# Editing a minibinder against a PadR-domain transcription regulator

The binder covers a mostly helical surface on a PadR N-terminal domain-containing transcription regulator from Eubacteriales. This surface runs from the target's N-terminal helix, across a helix with exposed hydrophobic side chains, to strands rich in charged residues. The structures and the effects on binding described here all come from computation, not from experiment.

Target sequence: MKNMASLEETIKENFRYGITDMLILKLLTEEDKYVYQITRDLEEKSNGVFKVSKVSLYIPLNRMAQRHFVEEYKMPIKGGRYRKYYRITETGRNYLNFMEKEYRALHKSTLQIMRGGTETPPRGKAN

The 64-residue starting minibinder, with two helices joined by a loop: NQTKEETAYIKAFYRKRLIEVESIIKKLDARAKYNDPIYGGDDDEKYILKGLKKMKKKILKIIA

Co-folded model of the target and the binder:
Amino acid sequence: MKNMASLEETIKENFRYGITDMLILKLLTEEDKYVYQITRDLEEKSNGVFKVSKVSLYIPLNRMAQRHFVEEYKMPIKGGRYRKYYRITETGRNYLNFMEKEYRALHKSTLQIMRGGTETPPRGKAN
Amino acid sequence: NQTKEETAYIKAFYRKRLIEVESIIKKLDARAKYNDPIYGGDDDEKYILKGLKKMKKKILKIIA
């Protein structure tokens, strides 16, 4: 975490806030994951746009656990230690589906306004 | 050189973040105190708790 905050960084965080939740839920539909896997997958699959530290990731994960979108469990690993995994719930899958639909509509509308056009972009219905 | 409005916006954002961070710190402190057989005393959660306390200190400086 940086020692000073700027307006640009705060705006960037605001843009990413809700999208980060959606992306985490999407990753958890592939398999149950522990925190390090989530941070790695976010960074790799976003080409570095979504860099979220292991510590910072607890913020959205705790929020989504409180909302019952995810649940945590421990798996034993070598050396008598445990690893905490996250699993998406049925409620979380419903939320993810809603978020994907809202994001697609927002993305399509945003592109229309930013381009100043009267046409619907072809990619607004990506499958 | 931030304006007064920009400073207020930044502080409002971090005040909301502080609430979330403090909630997690309280949860993890309680797990450690109760010696939870699954989550208490976990080295990973100890690392996260330490990191969150550092984050809280930085946020408090921002909103001061």

Each variant is built on, and compared with, the best design so far, called the template. Edits always refer to the binder.

## Q2N, Y14N, I38E and K58E

Binder Gln2 and Tyr14 contact target Ala5, loop residue Ile38 lies against target Lys74, and Lys58 grazes target Asn3. The edits bring a predicted gain, and this variant becomes the template. Glu38 and Glu58 form salt bridges with target Lys74 and Lys2, respectively, which may outweigh the lost contacts, although no edit is isolated.

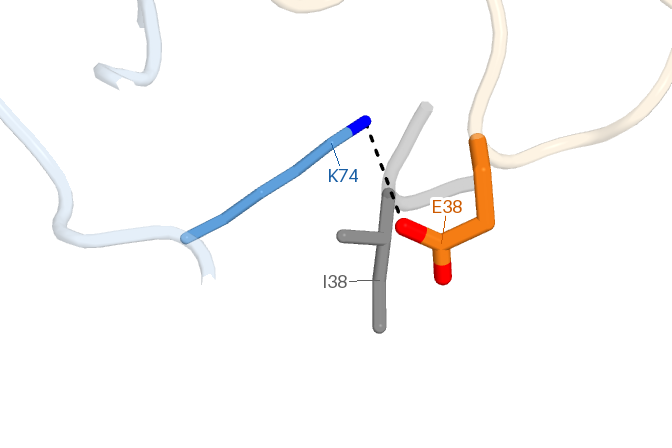
I38E beside target Lys74, with the old side chain gray, the new one orange and the target blue. Only one of the repeated predictions is pictured each time, with dashes for its possible hydrogen bonds; only those that persist from model to model count as bonds in the text.

## F13Y and L52F

Binder Phe13 rests on target Thr10, Glu13 and Asn14, and Leu52 on target Val55 and Ile59. The predicted effect is strongly negative. Tyr13 additionally reaches target Met4, and Phe52 target Tyr58. The larger side chains may fit poorly despite touching more.

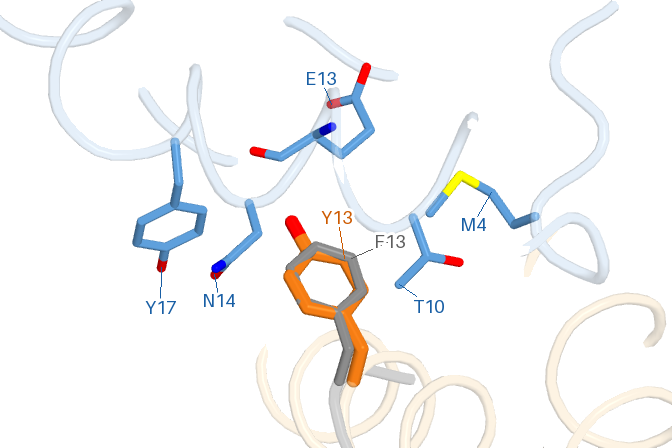
F13Y among target Met4, Thr10, Glu13, Asn14 and Tyr17.

## E6A, Y9R, K27Q and E45K

Binder Glu6 and Tyr9 both cover target Leu7, Lys27 hydrogen-bonds to target Asn62, and Glu45 pairs with target Lys84. A large predicted loss follows. The binder cannot be placed reliably, so its new contacts are unknown; repulsion between Lys45 and target Lys84 is one possible cause.

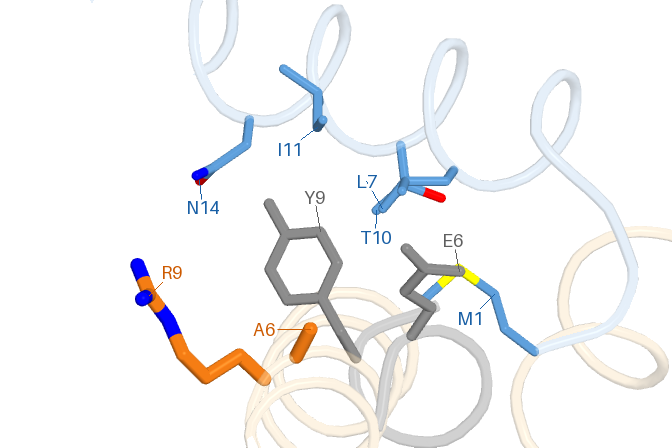
Y9R and E6A near target Leu7, Thr10 and Ile11.

## E20D, I24A and R31M

In the binder's first helix, Glu20 pairs with target Arg63, Ile24 meets target Tyr58, Ile59 and Asn62, and Arg31 lies near target Lys74. Predicted binding is essentially unchanged, and the template stays. Asp20 keeps its salt bridge and binder Ser23 gains hydrogen bonds, perhaps offset by the broken bridge from Glu38 to target Lys74.

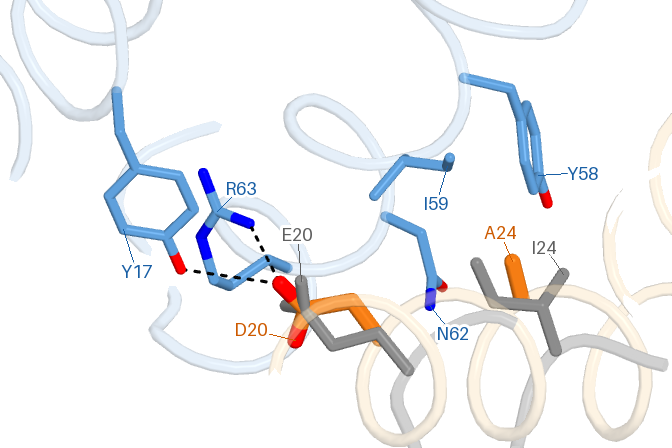
E20D and I24A facing target Tyr58, Ile59, Asn62 and Arg63.

## K16R, E20I, G41A and M55I

Binder Lys16 has no steady partner, Glu20 bonds to target Tyr17 and Arg63, Gly41 shares a backbone hydrogen bond with target Tyr82, and Met55 touches target Ile59. These edits are predicted to destabilize the complex greatly. The polar bonds disappear and Ile55 only skims the surface. Removing the acid opposite target Arg63 probably contributes.

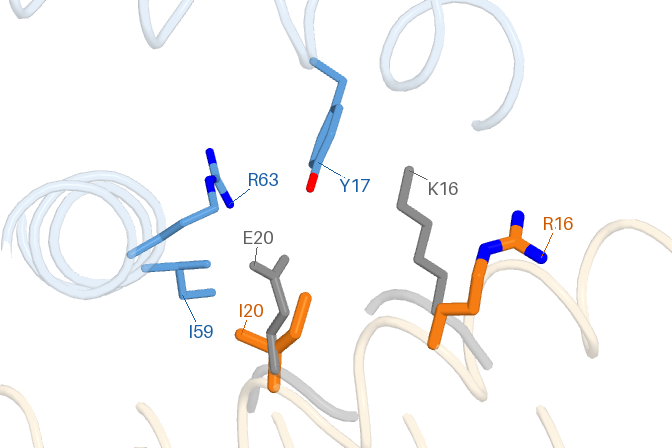
E20I and K16R near target Tyr17, Ile59 and Arg63.

## E20D and I24A

Binder Glu20, beside target Arg63, and Ile24, on target Tyr58, Ile59 and Asn62, are shortened again, now with Arg31 retained. The predicted effect is positive, and both edits are carried forward. Asp20 keeps its partners, Ser23 hydrogen-bonds to target Asn62 and Gln66, and Lys27 switches to target Glu72. Smaller side chains may let the helix settle closer, a benefit that R31M apparently cancels in the earlier variant.

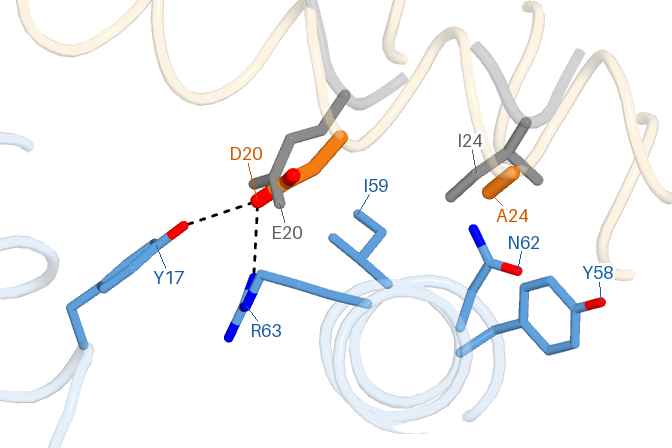
E20D and I24A with target Tyr17, Tyr58, Ile59, Asn62 and Arg63.

## N1H, R31M and N35K

Binder Asn1 and Asn35 make no lasting contact, whereas Arg31 now pairs with target Glu72. The result is a predicted loss. His1 and Lys35 remain unengaged and Met31 only brushes target Lys74, so the missing salt bridge is a plausible cause.

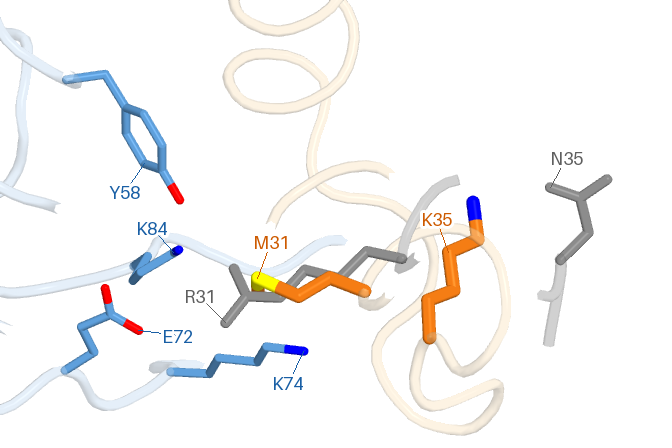
R31M and N35K with target Glu72, Lys74 and Lys84.

## Y9F, K16N, A24I and E38L

Binder Tyr9 lies on target Leu7, Thr10 and Ile11, Lys16 on target Tyr17, and Ala24 on target Tyr58 and Asn62, while Glu38 grazes the strands. The combination is predicted to destabilize the complex. Phe9 keeps its packing and Leu38 gains some, but Asn16 loses contact. Ile24 adds bulk without new partners, possibly undoing the closer fit.

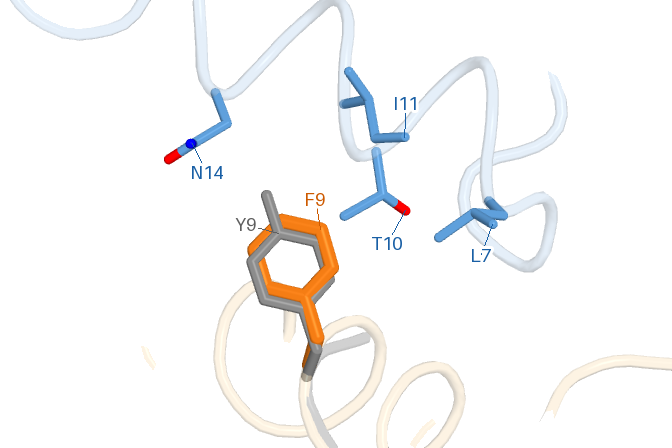
Y9F against target Leu7, Thr10, Ile11 and Asn14.

## F13L, N14Q and E45D

Binder Phe13 sits on the target's N-terminal helix, binder Asn14 is unengaged, and Glu45 pairs with target Lys84. Here the predicted effect is negative. Asp45 preserves the bridge, but Leu13 no longer reaches target Glu13, which Gln14 only grazes. Leucine may cover this helix less well than a flat ring.

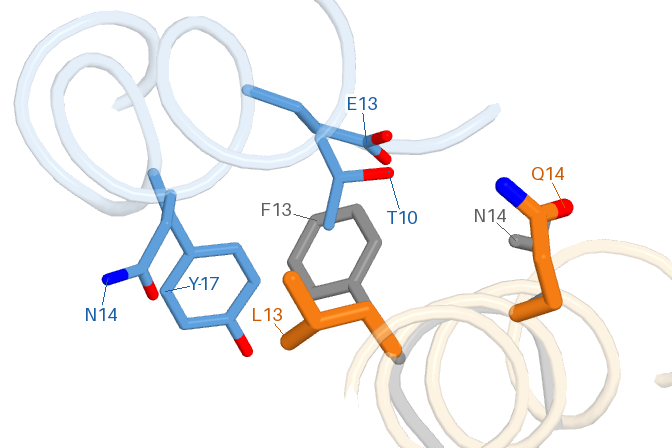
F13L and N14Q beside target Thr10, Glu13 and Asn14.

## E6G, F13L, D20N and I48M

Binder Glu6 and Phe13 contact the target's N-terminal helix, Asp20 bonds to target Tyr17 and Arg63, and Ile48 covers target Val55 and Tyr58. The predicted loss is large. Gly6 loses contact, Leu13 retains only target Thr10, Asn20 gives up the polar bonds, and Met48 leaves target Tyr58. Several weakened patches probably add up.

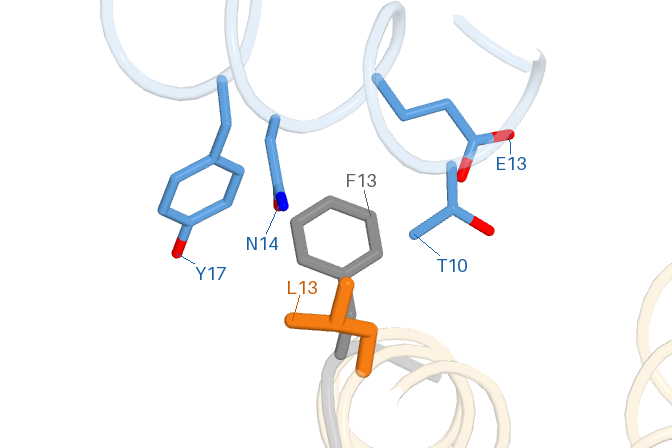
F13L with target Thr10, Glu13, Asn14 and Tyr17.

## F13L, K27R and R31K

Binder Phe13 touches target Thr10, Glu13 and Asn14, while Lys27 and Arg31 share target Glu72. The variant shows a predicted loss. Arg27 keeps its bridge, but Lys31 does not, and Leu13 again misses target Glu13. Either missing contact could be responsible.

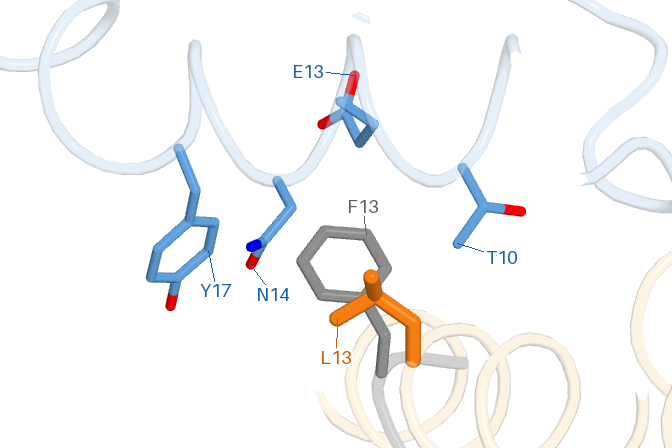
F13L opposite target Thr10, Glu13, Asn14 and Tyr17.

## K27F and D44W

Binder Lys27 and Asp44 form salt bridges with target Glu72 and Lys54, respectively. The pair of edits is predicted to destabilize the complex. Both rings find packing, but Phe27 settles on target Asn62 and Gln66, and binder Ser23 loses its hydrogen bonds there. The added packing seems not to repay the lost polar interactions.

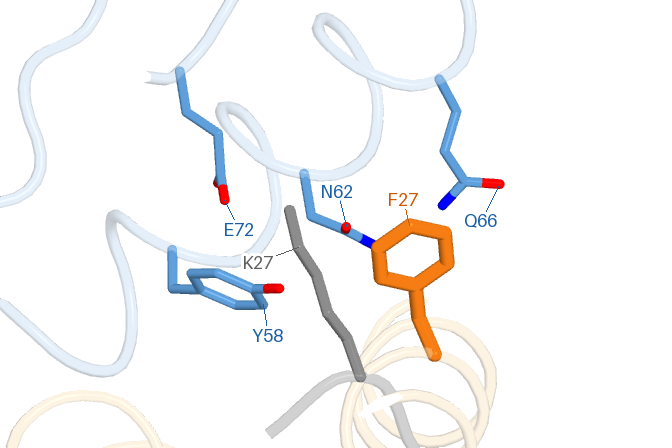
K27F near target Tyr58, Asn62, Gln66 and Glu72.

## A24R and I62L

Binder Ala24 nestles against target Tyr58 and Asn62, while Ile62 has no steady partner. The predicted effect is sharply negative. No dependable arrangement of the complex emerges, so contacts cannot explain the result, though arginine may be too large for position 24.

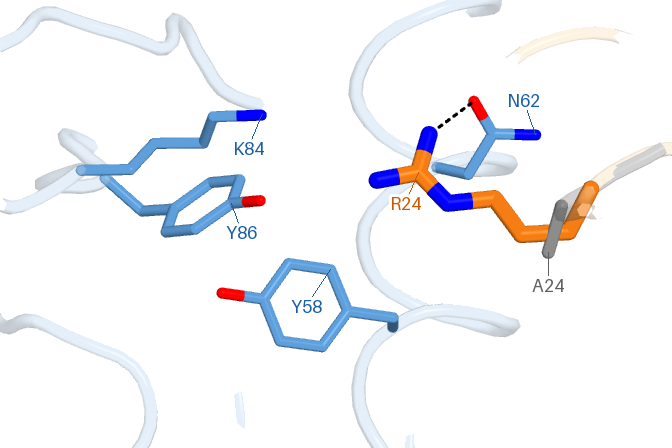
A24R with target Tyr58, Asn62, Lys84 and Tyr86.

## L28K and D43F

Binder Leu28 leans on target Tyr58, and Asp43 pairs with target Arg81. Together the edits give a large predicted loss. The binder shifts, Lys28 lies near target Lys84, and Phe43 finds no partner. Adding a positive charge while removing an acid likely suits these basic strands poorly.

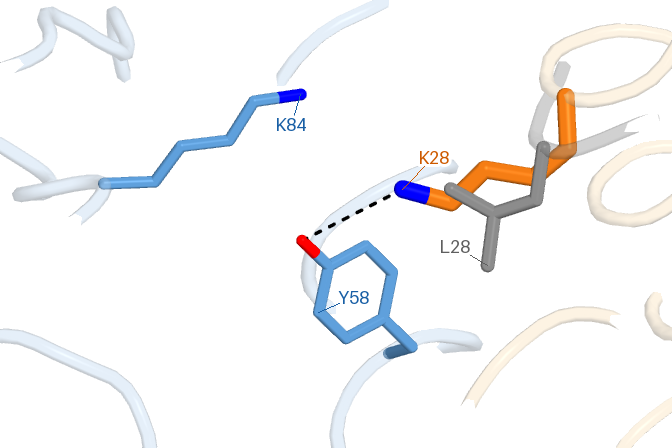
L28K beside target Tyr58 and Lys84.

## N1H, R31M and G41L

Binder Asn1 is unengaged, Arg31 pairs with target Glu72, and loop residue Gly41 brushes target Arg81 and Tyr82. The edits are predicted to stabilize the complex, and all three enter the template. Leu41 makes no steady contact, but binder Pro37 now meets target Tyr82, and the Gly40 backbone bonds to target Lys74. Since N1H and R31M give a predicted loss alongside N35K, G41L is the likely source, perhaps by reshaping the loop.

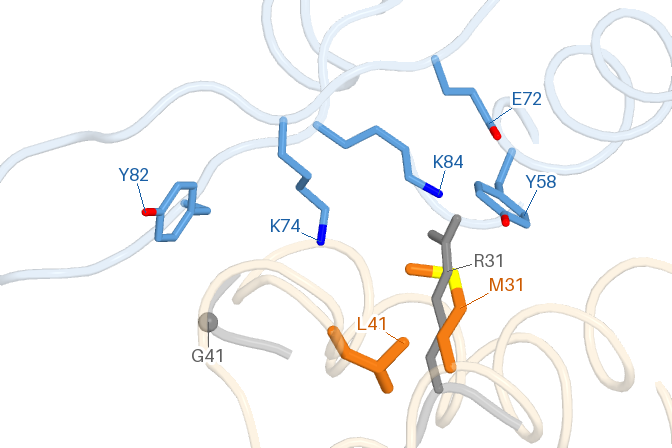
R31M and G41L with target Glu72, Lys74, Tyr82 and Lys84.

## F13L, R17S, E45L and I48T

Binder Phe13 and Arg17 now touch target Met4, Glu45 bridges target Lys74 and Lys84, and Ile48 sits among target Val35, Lys54, Val55 and Tyr58. A large predicted loss results. Packing on target Met4 fades, Leu45 cannot form salt bridges, and Thr48 keeps only target Tyr58. The cost is probably spread across the interface.

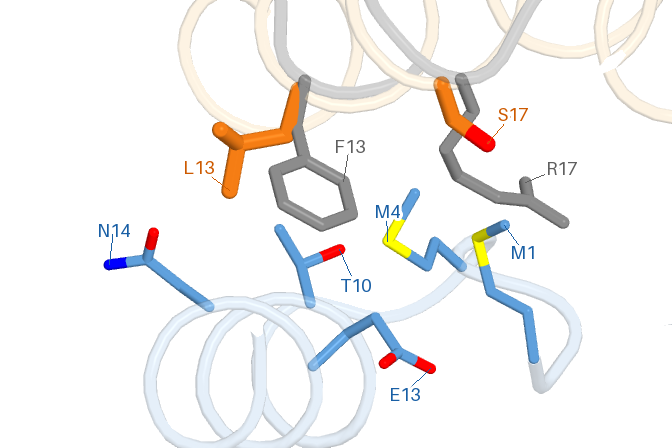
F13L and R17S near target Met1, Met4, Thr10 and Asn14.

## I10S, E45Q, E58P and I62F

Binder Ile10 and Ile62 gather around target Ala5, Glu45 pairs with target Lys74 and Lys84, and Glu58 is now unengaged. The predicted effect is strongly negative. Ser10 and Phe62 lose contact, and Gln45 retains packing but no salt bridge. Pro58 may also disrupt the binder's second helix.

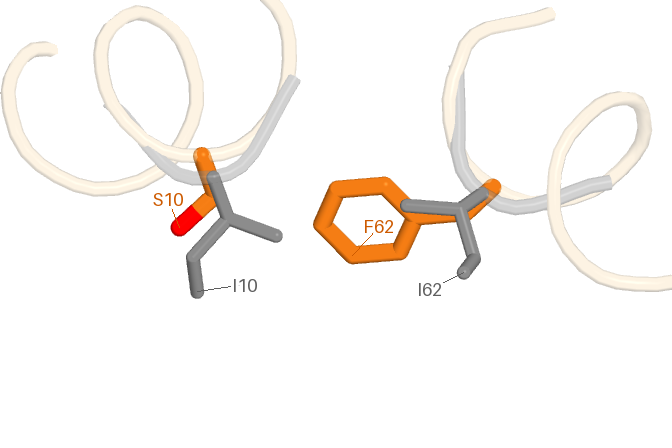
I10S and I62F, with the old binder laid onto the new pose.

## I10W and L28V

Binder Ile10 fits against target Ala5 and Leu7, and Leu28 against target Tyr58. These edits are predicted to destabilize the complex markedly. Val28 keeps its partner, whereas Trp10 moves to target Thr10 and its neighbors lose contacts with target Met4 and Leu7. The bulky indole may be prying this region apart.

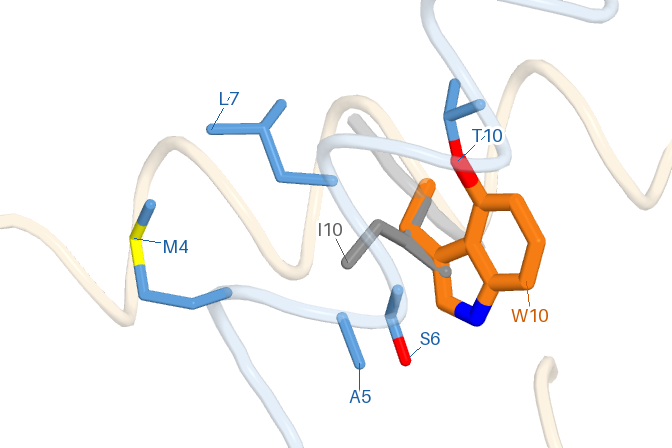
I10W among target Met4, Ala5, Ser6, Leu7 and Thr10.

## The combined edits and what the target favors

The best design carries N1H, Q2N, Y14N, E20D, I24A, R31M, I38E, G41L and K58E, for a large predicted gain over the start and a confidently modelled interface.

Final sequence: HNTKEETAYIKAFNRKRLIDVESAIKKLDAMAKYNDPEYGLDDDEKYILKGLKKMKKEILKIIA

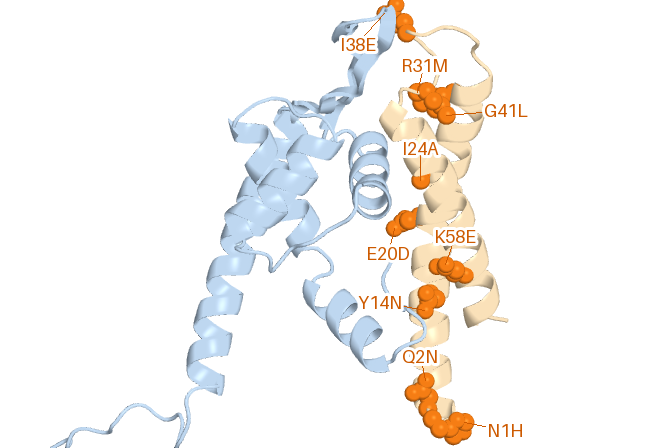
The final complex, with the target pale blue, the binder pale orange and side chains that differ from the start as orange spheres.

Against the target's N-terminal region, the predictions favor binder Tyr9, Ile10 and Phe13; every variant replacing that phenylalanine fares worse, though always alongside other edits. Over target Val55, Tyr58 and Ile59, they favor aliphatic side chains at binder positions 21, 28, 48 and 52. A short acid at binder position 20 together with alanine at 24 preserves the bridge to target Arg63 and appears to let Ser23 form hydrogen bonds.

Around this core, the predictions favor complementary charges: binder Lys27 opposite target Glu72, and acids at binder positions 43 to 45 opposite target Arg81, Lys54, Lys74 and Lys84. Leucine at binder position 41 seems to help indirectly through the loop. They disfavor variants with bulky residues at binder positions 10 or 24, lysine at 28 or 45, or neutral replacements for the paired acids. Because the edits come in groups, each single-position preference remains an inference.